Biochemist: Which surface of the target does this minibinder cover?

Structural biologist: It covers a patch of strands and neighbouring loops on translation initiation factor IF-1 from Mycoplasmopsis synoviae, where hydrophobic and polar side chains lie together. Every structure and outcome here is computed, and none is measured.

Biochemist: The target's sequence is: MAKDAIKLRAKVLEAYSMDDYLVELENKQQIKAKISGKMRVNRIRILPGDLVDVELSSYDLTKGRITYRHK

The 93-residue binder starts as: GPPFPDSVTATYKLNYTFDGVTRSIEFTVTLPKEVKPKDIKRAIRSVKREIRKALKEKGDKGGKLDPKSIEKLKGKFSTKQNTLVLIAIHELN

Here is the predicted structure of the unmutated complex.
Amino acid sequence: MAKDAIKLRAKVLEAYSMDDYLVELENKQQIKAKISGKMRVNRIRILPGDLVDVELSSYDLTKGRITYRHK
Amino acid sequence: GPPFPDSVTATYKLNYTFDGVTRSIEFTVTLPKEVKPKDIKRAIRSVKREIRKALKEKGDKGGKLDPKSIEKLKGKFSTKQNTLVLIAIHELN
Repeated sequence: MAKDAIKLRAKVLEAYSMDDYLVELENKQQIKAKISGKMRVNRIRILPGDLVDVELSSYDLTKGRITYRHK
Repeated sequence: GPPFPDSVTATYKLNYTFDGVTRSIEFTVTLPKEVKPKDIKRAIRSVKREIRKALKEKGDKGGKLDPKSIEKLKGKFSTKQNTLVLIAIHELN
């Protein structure tokens, strides 16, 4: 089976901590998302209003991982 | 494969662009009532099939879908089910 990395676009609404955010999917649903380890190591800053890519696991579609910040 | 044994149905409206013109489709999808990891790939394929069918009926196969325009017209889907629909839209683009 192919690896099930599910990627969606989202807008950051709120930062709960350095790693934890509330994001709004394109269908207006809100989910929690954490920055990826790669973004953390690269010290990418995420601010409310930012447009991000969010990956979901096939095992938990209600939580995401932020993997990219669009400018 | 066979349909999902315990399923729910919802109808959506979705805008798309084809040759610079914006139009909409309506499509109806049937998804499992309980979304288990083993069903996710088949569920996504089912949504994609319905969207493709609706585009083909409009003569606009290959239209660029606008995920932000998605609107549920009928039915009750959970957050997981609505997310599967959004995923399918992105995979088709």

What does N82Q do in the binder's second helix?

Structural biologist: Predicted binding is about the same, so the starting design remains the current lead. Asn82 hydrogen-bonds to the target's Gln29, whereas the longer glutamine only grazes that residue and nearby Asn27. The binder's Thr79 also loses contact with Gln29.

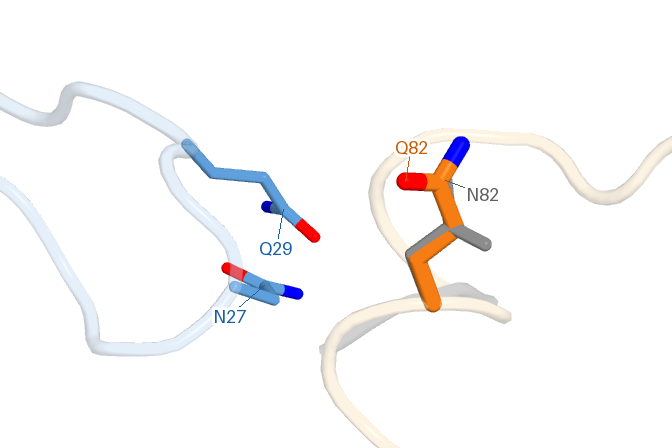
N82Q beside target Asn27 and Gln29, with the old side chain gray, the new one orange and target residues blue. In every panel, a dashed line is a polar contact in that particular model; the text goes by what most predictions agree on, which may be fewer bonds.

Biochemist: What if N82Q comes with I40F in the first helix and K80A in the second?

Structural biologist: That design is predicted to bind better and becomes the current lead. Phe40 and Ala80 both keep contact with the target's Leu61, while letting go of its Ser58 and Thr62, respectively. Gln82 now rests against target Gln29 and hydrogen-bonds through its own backbone to Asn27, and the binder's Thr83 reaches Leu61. No single mutation can take the credit.

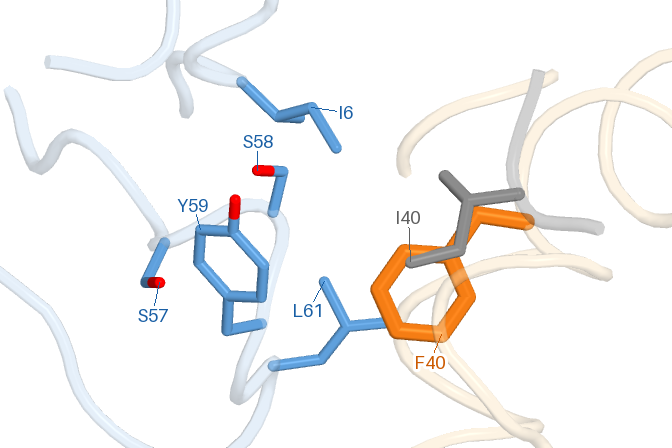
I40F with target Ile6, Ser57, Ser58, Tyr59 and Leu61.

Biochemist: And T83L, in the second helix?

Structural biologist: It is predicted to strengthen binding, and it is carried forward. Threonine hydrogen-bonds to the target's Gln29 and touches Leu61. Leucine gives up the hydrogen bonding and nestles among Gln29, Leu56, Leu61 and Thr62. Covering the target's leucines with a nonpolar side chain is probably worth more than the polar interactions it replaces.

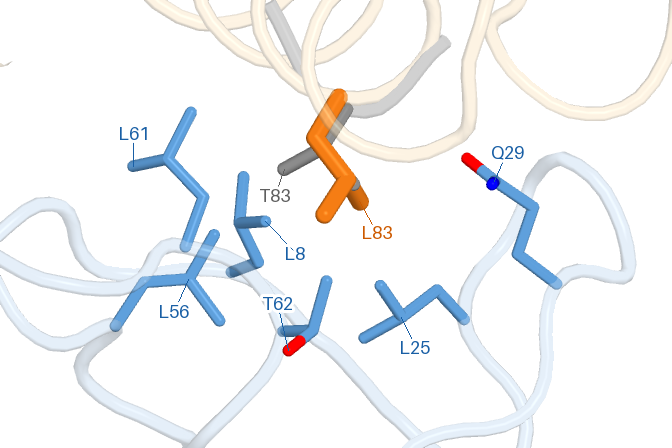
T83L among target Leu8, Leu25, Gln29, Leu56, Leu61 and Thr62.

Biochemist: How do D39Y and F40Y in the first helix fare with T79S in the second?

Structural biologist: Predicted binding is weaker, so they are dropped. Position 39 has no lasting target contact either way, and Tyr40 touches the target's Ser58 and Leu61, as Phe40 does in the current lead. Ser79 trades contact with target Thr62 for a hydrogen bond from its backbone to Gln29, and the binder's Pro37 leaves target Tyr59. The contacts single out no culprit.

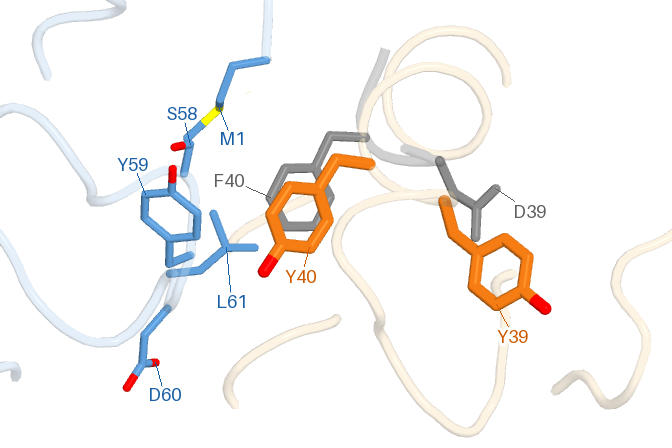
F40Y and D39Y with target Met1, Ser58, Tyr59, Asp60 and Leu61.

Biochemist: What about F40Q, with P67R in a loop and H90Y in the second helix?

Structural biologist: The calculation strongly disfavors them, and the current lead stands. Gln40 and Tyr90 add hydrogen bonds to the target's backbone at Ser58 and Arg9, respectively, and Arg67 forms a salt bridge with its Glu26. However, the binder's Leu86 loses target Leu8. Polar groups must shed water to pair up, so the new bonds may not repay the lost nonpolar contact.

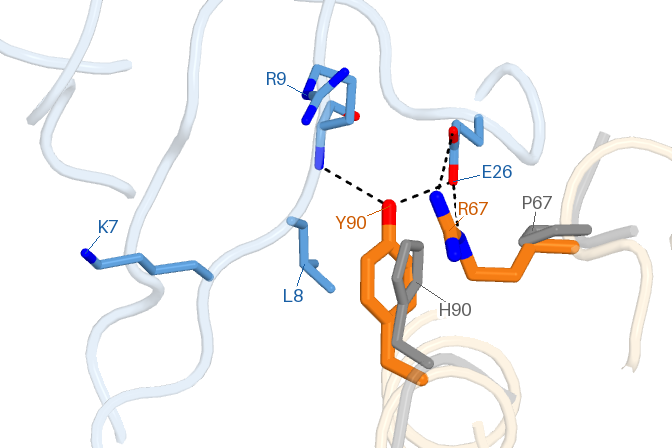
H90Y and P67R with target Lys7, Leu8, Arg9 and Glu26.

Biochemist: What does P67N do alone?

Structural biologist: It is predicted to bind far worse and is not kept. Proline leans against the target's Glu26, and asparagine keeps that contact while adding a hydrogen bond. Yet the binder's His90 loses its own bond to Glu26, and Leu86 again parts from target Leu8. Proline's rigid ring may hold the loop in a shape that supports these contacts, which would also fit the arginine design.

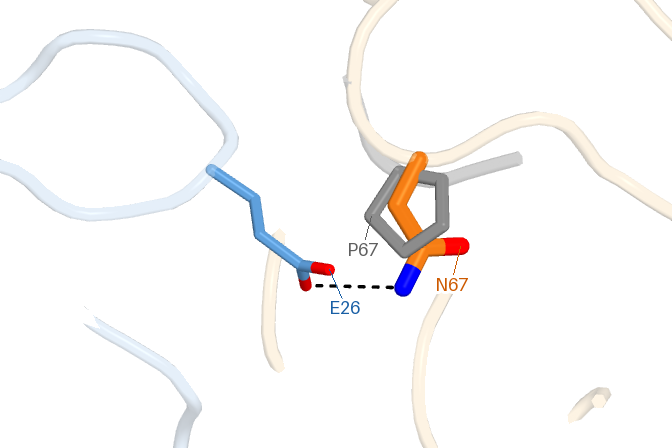
P67N beside target Glu26.

Biochemist: Suppose three binder lysines change, through K41S, K68S and K72V.

Structural biologist: Predicted binding hardly moves, and the current lead stays. Lys41 in the first helix only brushes the target's Asp4, and serine makes no steady contact. Position 72, in the third strand, has none either way. In the loop, Ser68 retains just a trace of lysine's contact with target Glu26. These lysines seem to contribute little.

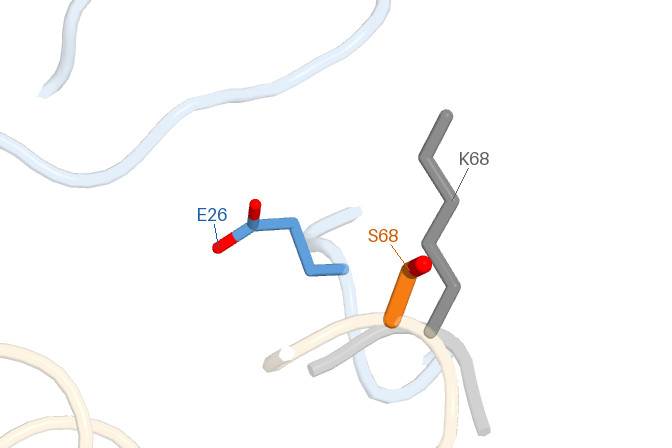
K68S beside target Glu26.

Biochemist: And K68S together with V47I and L83I?

Structural biologist: This design is favored by the calculation, and all three mutations enter the current lead. Ile83 sits against the target's Leu25 and Leu61, giving up Gln29, Leu56 and Thr62. Ser68 only skims target Glu26, which the binder's Leu86 now reaches. Position 47, in the first helix, makes no steady target contact before or after. Isoleucine's shape may suit the leucine patch, but its effect is not isolated.

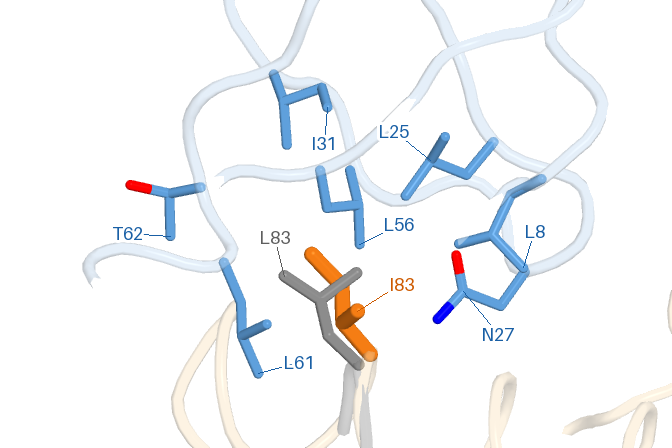
L83I among target Leu8, Leu25, Asn27, Ile31, Leu56, Leu61 and Thr62.

Biochemist: What happens when S68K restores the lysine?

Structural biologist: The calculation is indifferent, so serine stays. Lysine regains fuller contact with the target's Glu26, while the binder's Leu86 loses it. This suggests that the preceding gain comes from V47I, L83I or both.

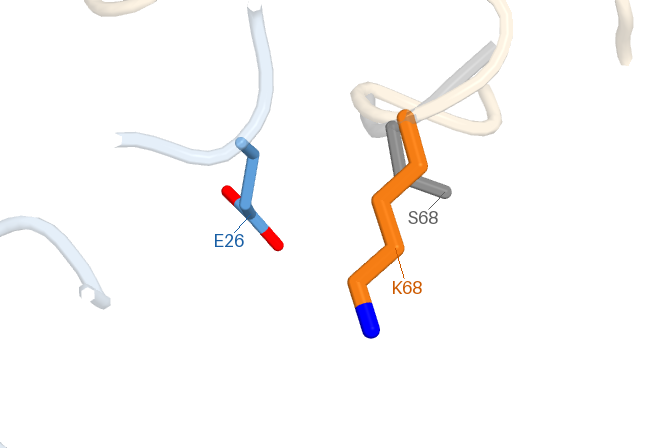
S68K beside target Glu26.

Biochemist: How does F40Y do by itself?

Structural biologist: It is predicted to bind about equally well, and Phe40 is retained. Either ring lies against the target's Leu61. The binder's Pro37 loses target Tyr59, and Gln82 loses its hydrogen bond to target Gln29, at no evident cost. The added hydroxyl seems tolerated here.

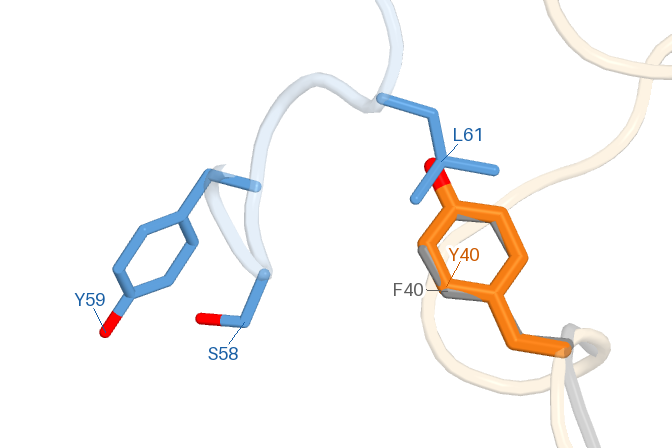
F40Y with target Ser58, Tyr59 and Leu61.

Biochemist: What about T79Y, L86Y and H90M, all along the second helix?

Structural biologist: They are predicted to weaken binding greatly and are discarded. Both tyrosines keep their predecessors' neighbours, with Tyr79 hydrogen-bonding to the backbone of target Gln30 and Tyr86 to target Glu26. But Met90 lacks histidine's bond to Glu26, and binder positions 79 and 82 stop hydrogen-bonding to target Gln29. The bulky rings may disturb how the helix sits.

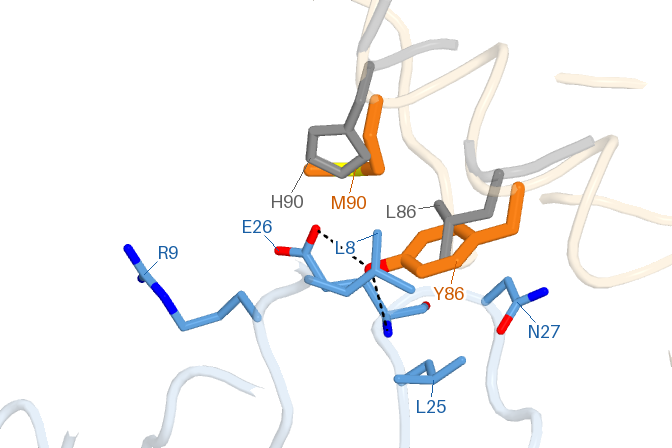
L86Y and H90M with target Leu8, Arg9, Leu25, Glu26 and Asn27.

Biochemist: And L84F, L86H and I87M in the same helix?

Structural biologist: Predicted binding is much weaker, so the current lead holds. There, Leu84 meets the target's Leu61, Ile87 meets its Ile6, and Leu86 spans its Leu8, Leu25, Glu26 and Asn27. The mutated binder cannot be placed reliably, so its contacts are unknown. A polar histidine facing leucines is one plausible problem.

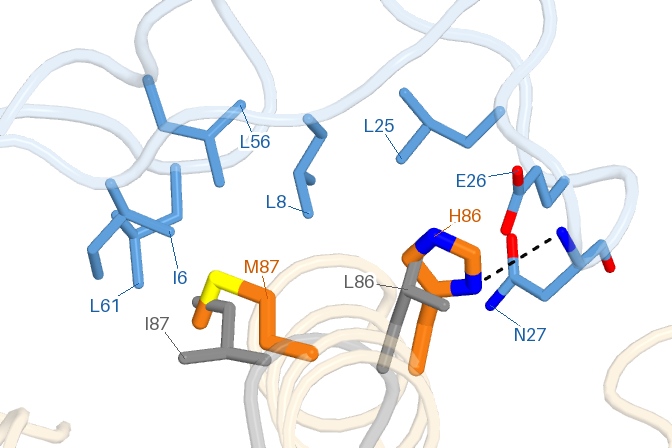
L86H and I87M with target Ile6, Leu8, Leu25, Glu26, Asn27, Leu56 and Leu61.

Biochemist: What does Y12F do in the binder's first strand?

Structural biologist: Predicted binding is stronger, making this the current lead. Neither residue has a steady contact with the target, so the contacts do not explain the gain. Removing the hydroxyl might help the binder's own fold, but that is conjecture.

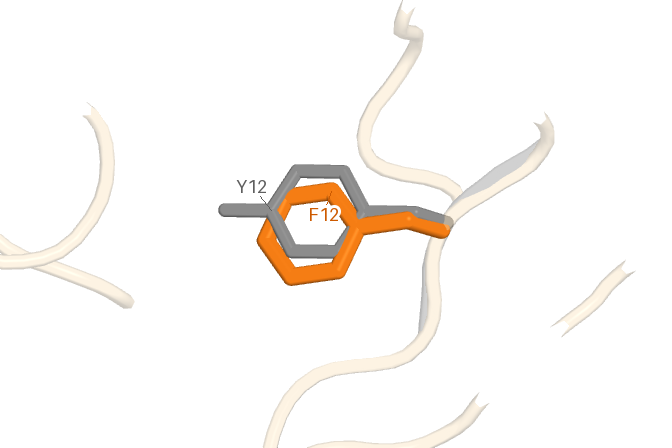
Y12F, with no target residue close enough to be drawn.

Biochemist: How about Q82M, back in the second helix?

Structural biologist: Predicted binding is essentially unchanged, and Gln82 stays. Methionine loses the hydrogen bond to the target's Gln29 but still lies against it, and its backbone still bonds to target Asn27. That side-chain hydrogen bond appears dispensable.

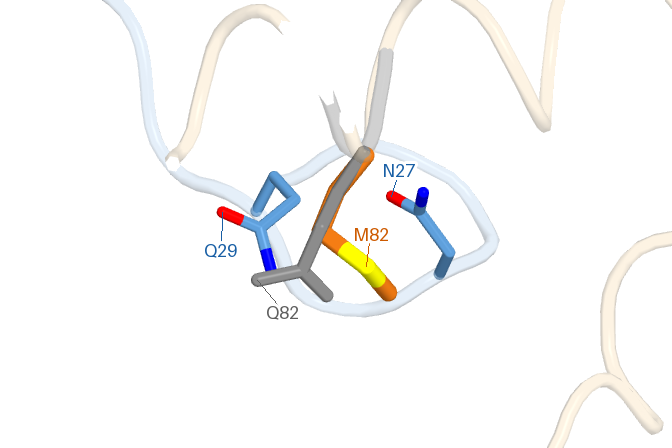
Q82M beside target Asn27 and Gln29.

Biochemist: And T79H, Q82L and L86T together?

Structural biologist: That design is heavily disfavored by the calculation and set aside. His79 keeps threonine's contacts and adds a hydrogen bond to the backbone of target Gln30, while Leu82 behaves much like methionine. Thr86 hydrogen-bonds to the target's Asn27 but no longer reaches Leu8, Leu25 or Glu26. The binder's Ile70 also leaves Asn27, and His90 loses its bond to Glu26. Shrinking Leu86 is a likely cause, though it is not tested alone.

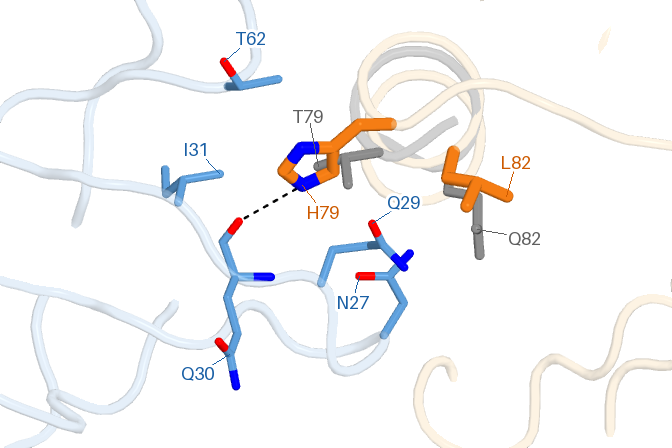
T79H and Q82L with target Asn27, Gln29, Gln30, Ile31 and Thr62.

Biochemist: Which design comes out best overall?

Structural biologist: The one carrying Y12F, I40F, V47I, K68S, K80A, N82Q and T83I. It is predicted to bind far better than the start, with a confidently modelled interface.

Its sequence is: GPPFPDSVTATFKLNYTFDGVTRSIEFTVTLPKEVKPKDFKRAIRSIKREIRKALKEKGDKGGKLDPSSIEKLKGKFSTAQQILVLIAIHELN

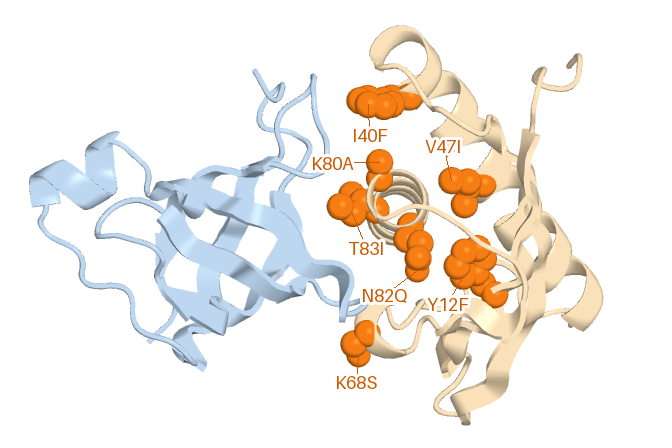
The whole final complex, with the target pale blue, the binder pale orange and side chains that differ from the start as orange spheres.

Biochemist: So what does this target want from a binder?

Structural biologist: The predictions favor a helix that lays aliphatic side chains at positions 83, 84, 86 and 87 over the target's Ile6, Leu8, Leu25 and Leu61. Position 83 does better with leucine or isoleucine than with threonine, and every design replacing Leu86 fares far worse, though always alongside other mutations. At binder position 40, either phenylalanine or tyrosine serves against target Leu61.

Around that core, the favored designs keep Pro67 and His90 against the target's Glu26, and Thr79 near its Gln29 and Thr62. Binder positions 68 and 82 are more forgiving, and phenylalanine is preferred at 12, away from the interface. The predictions argue against replacing the loop proline, crowding the helix face with larger rings, or giving up hydrophobic contact for extra hydrogen bonds and salt bridges.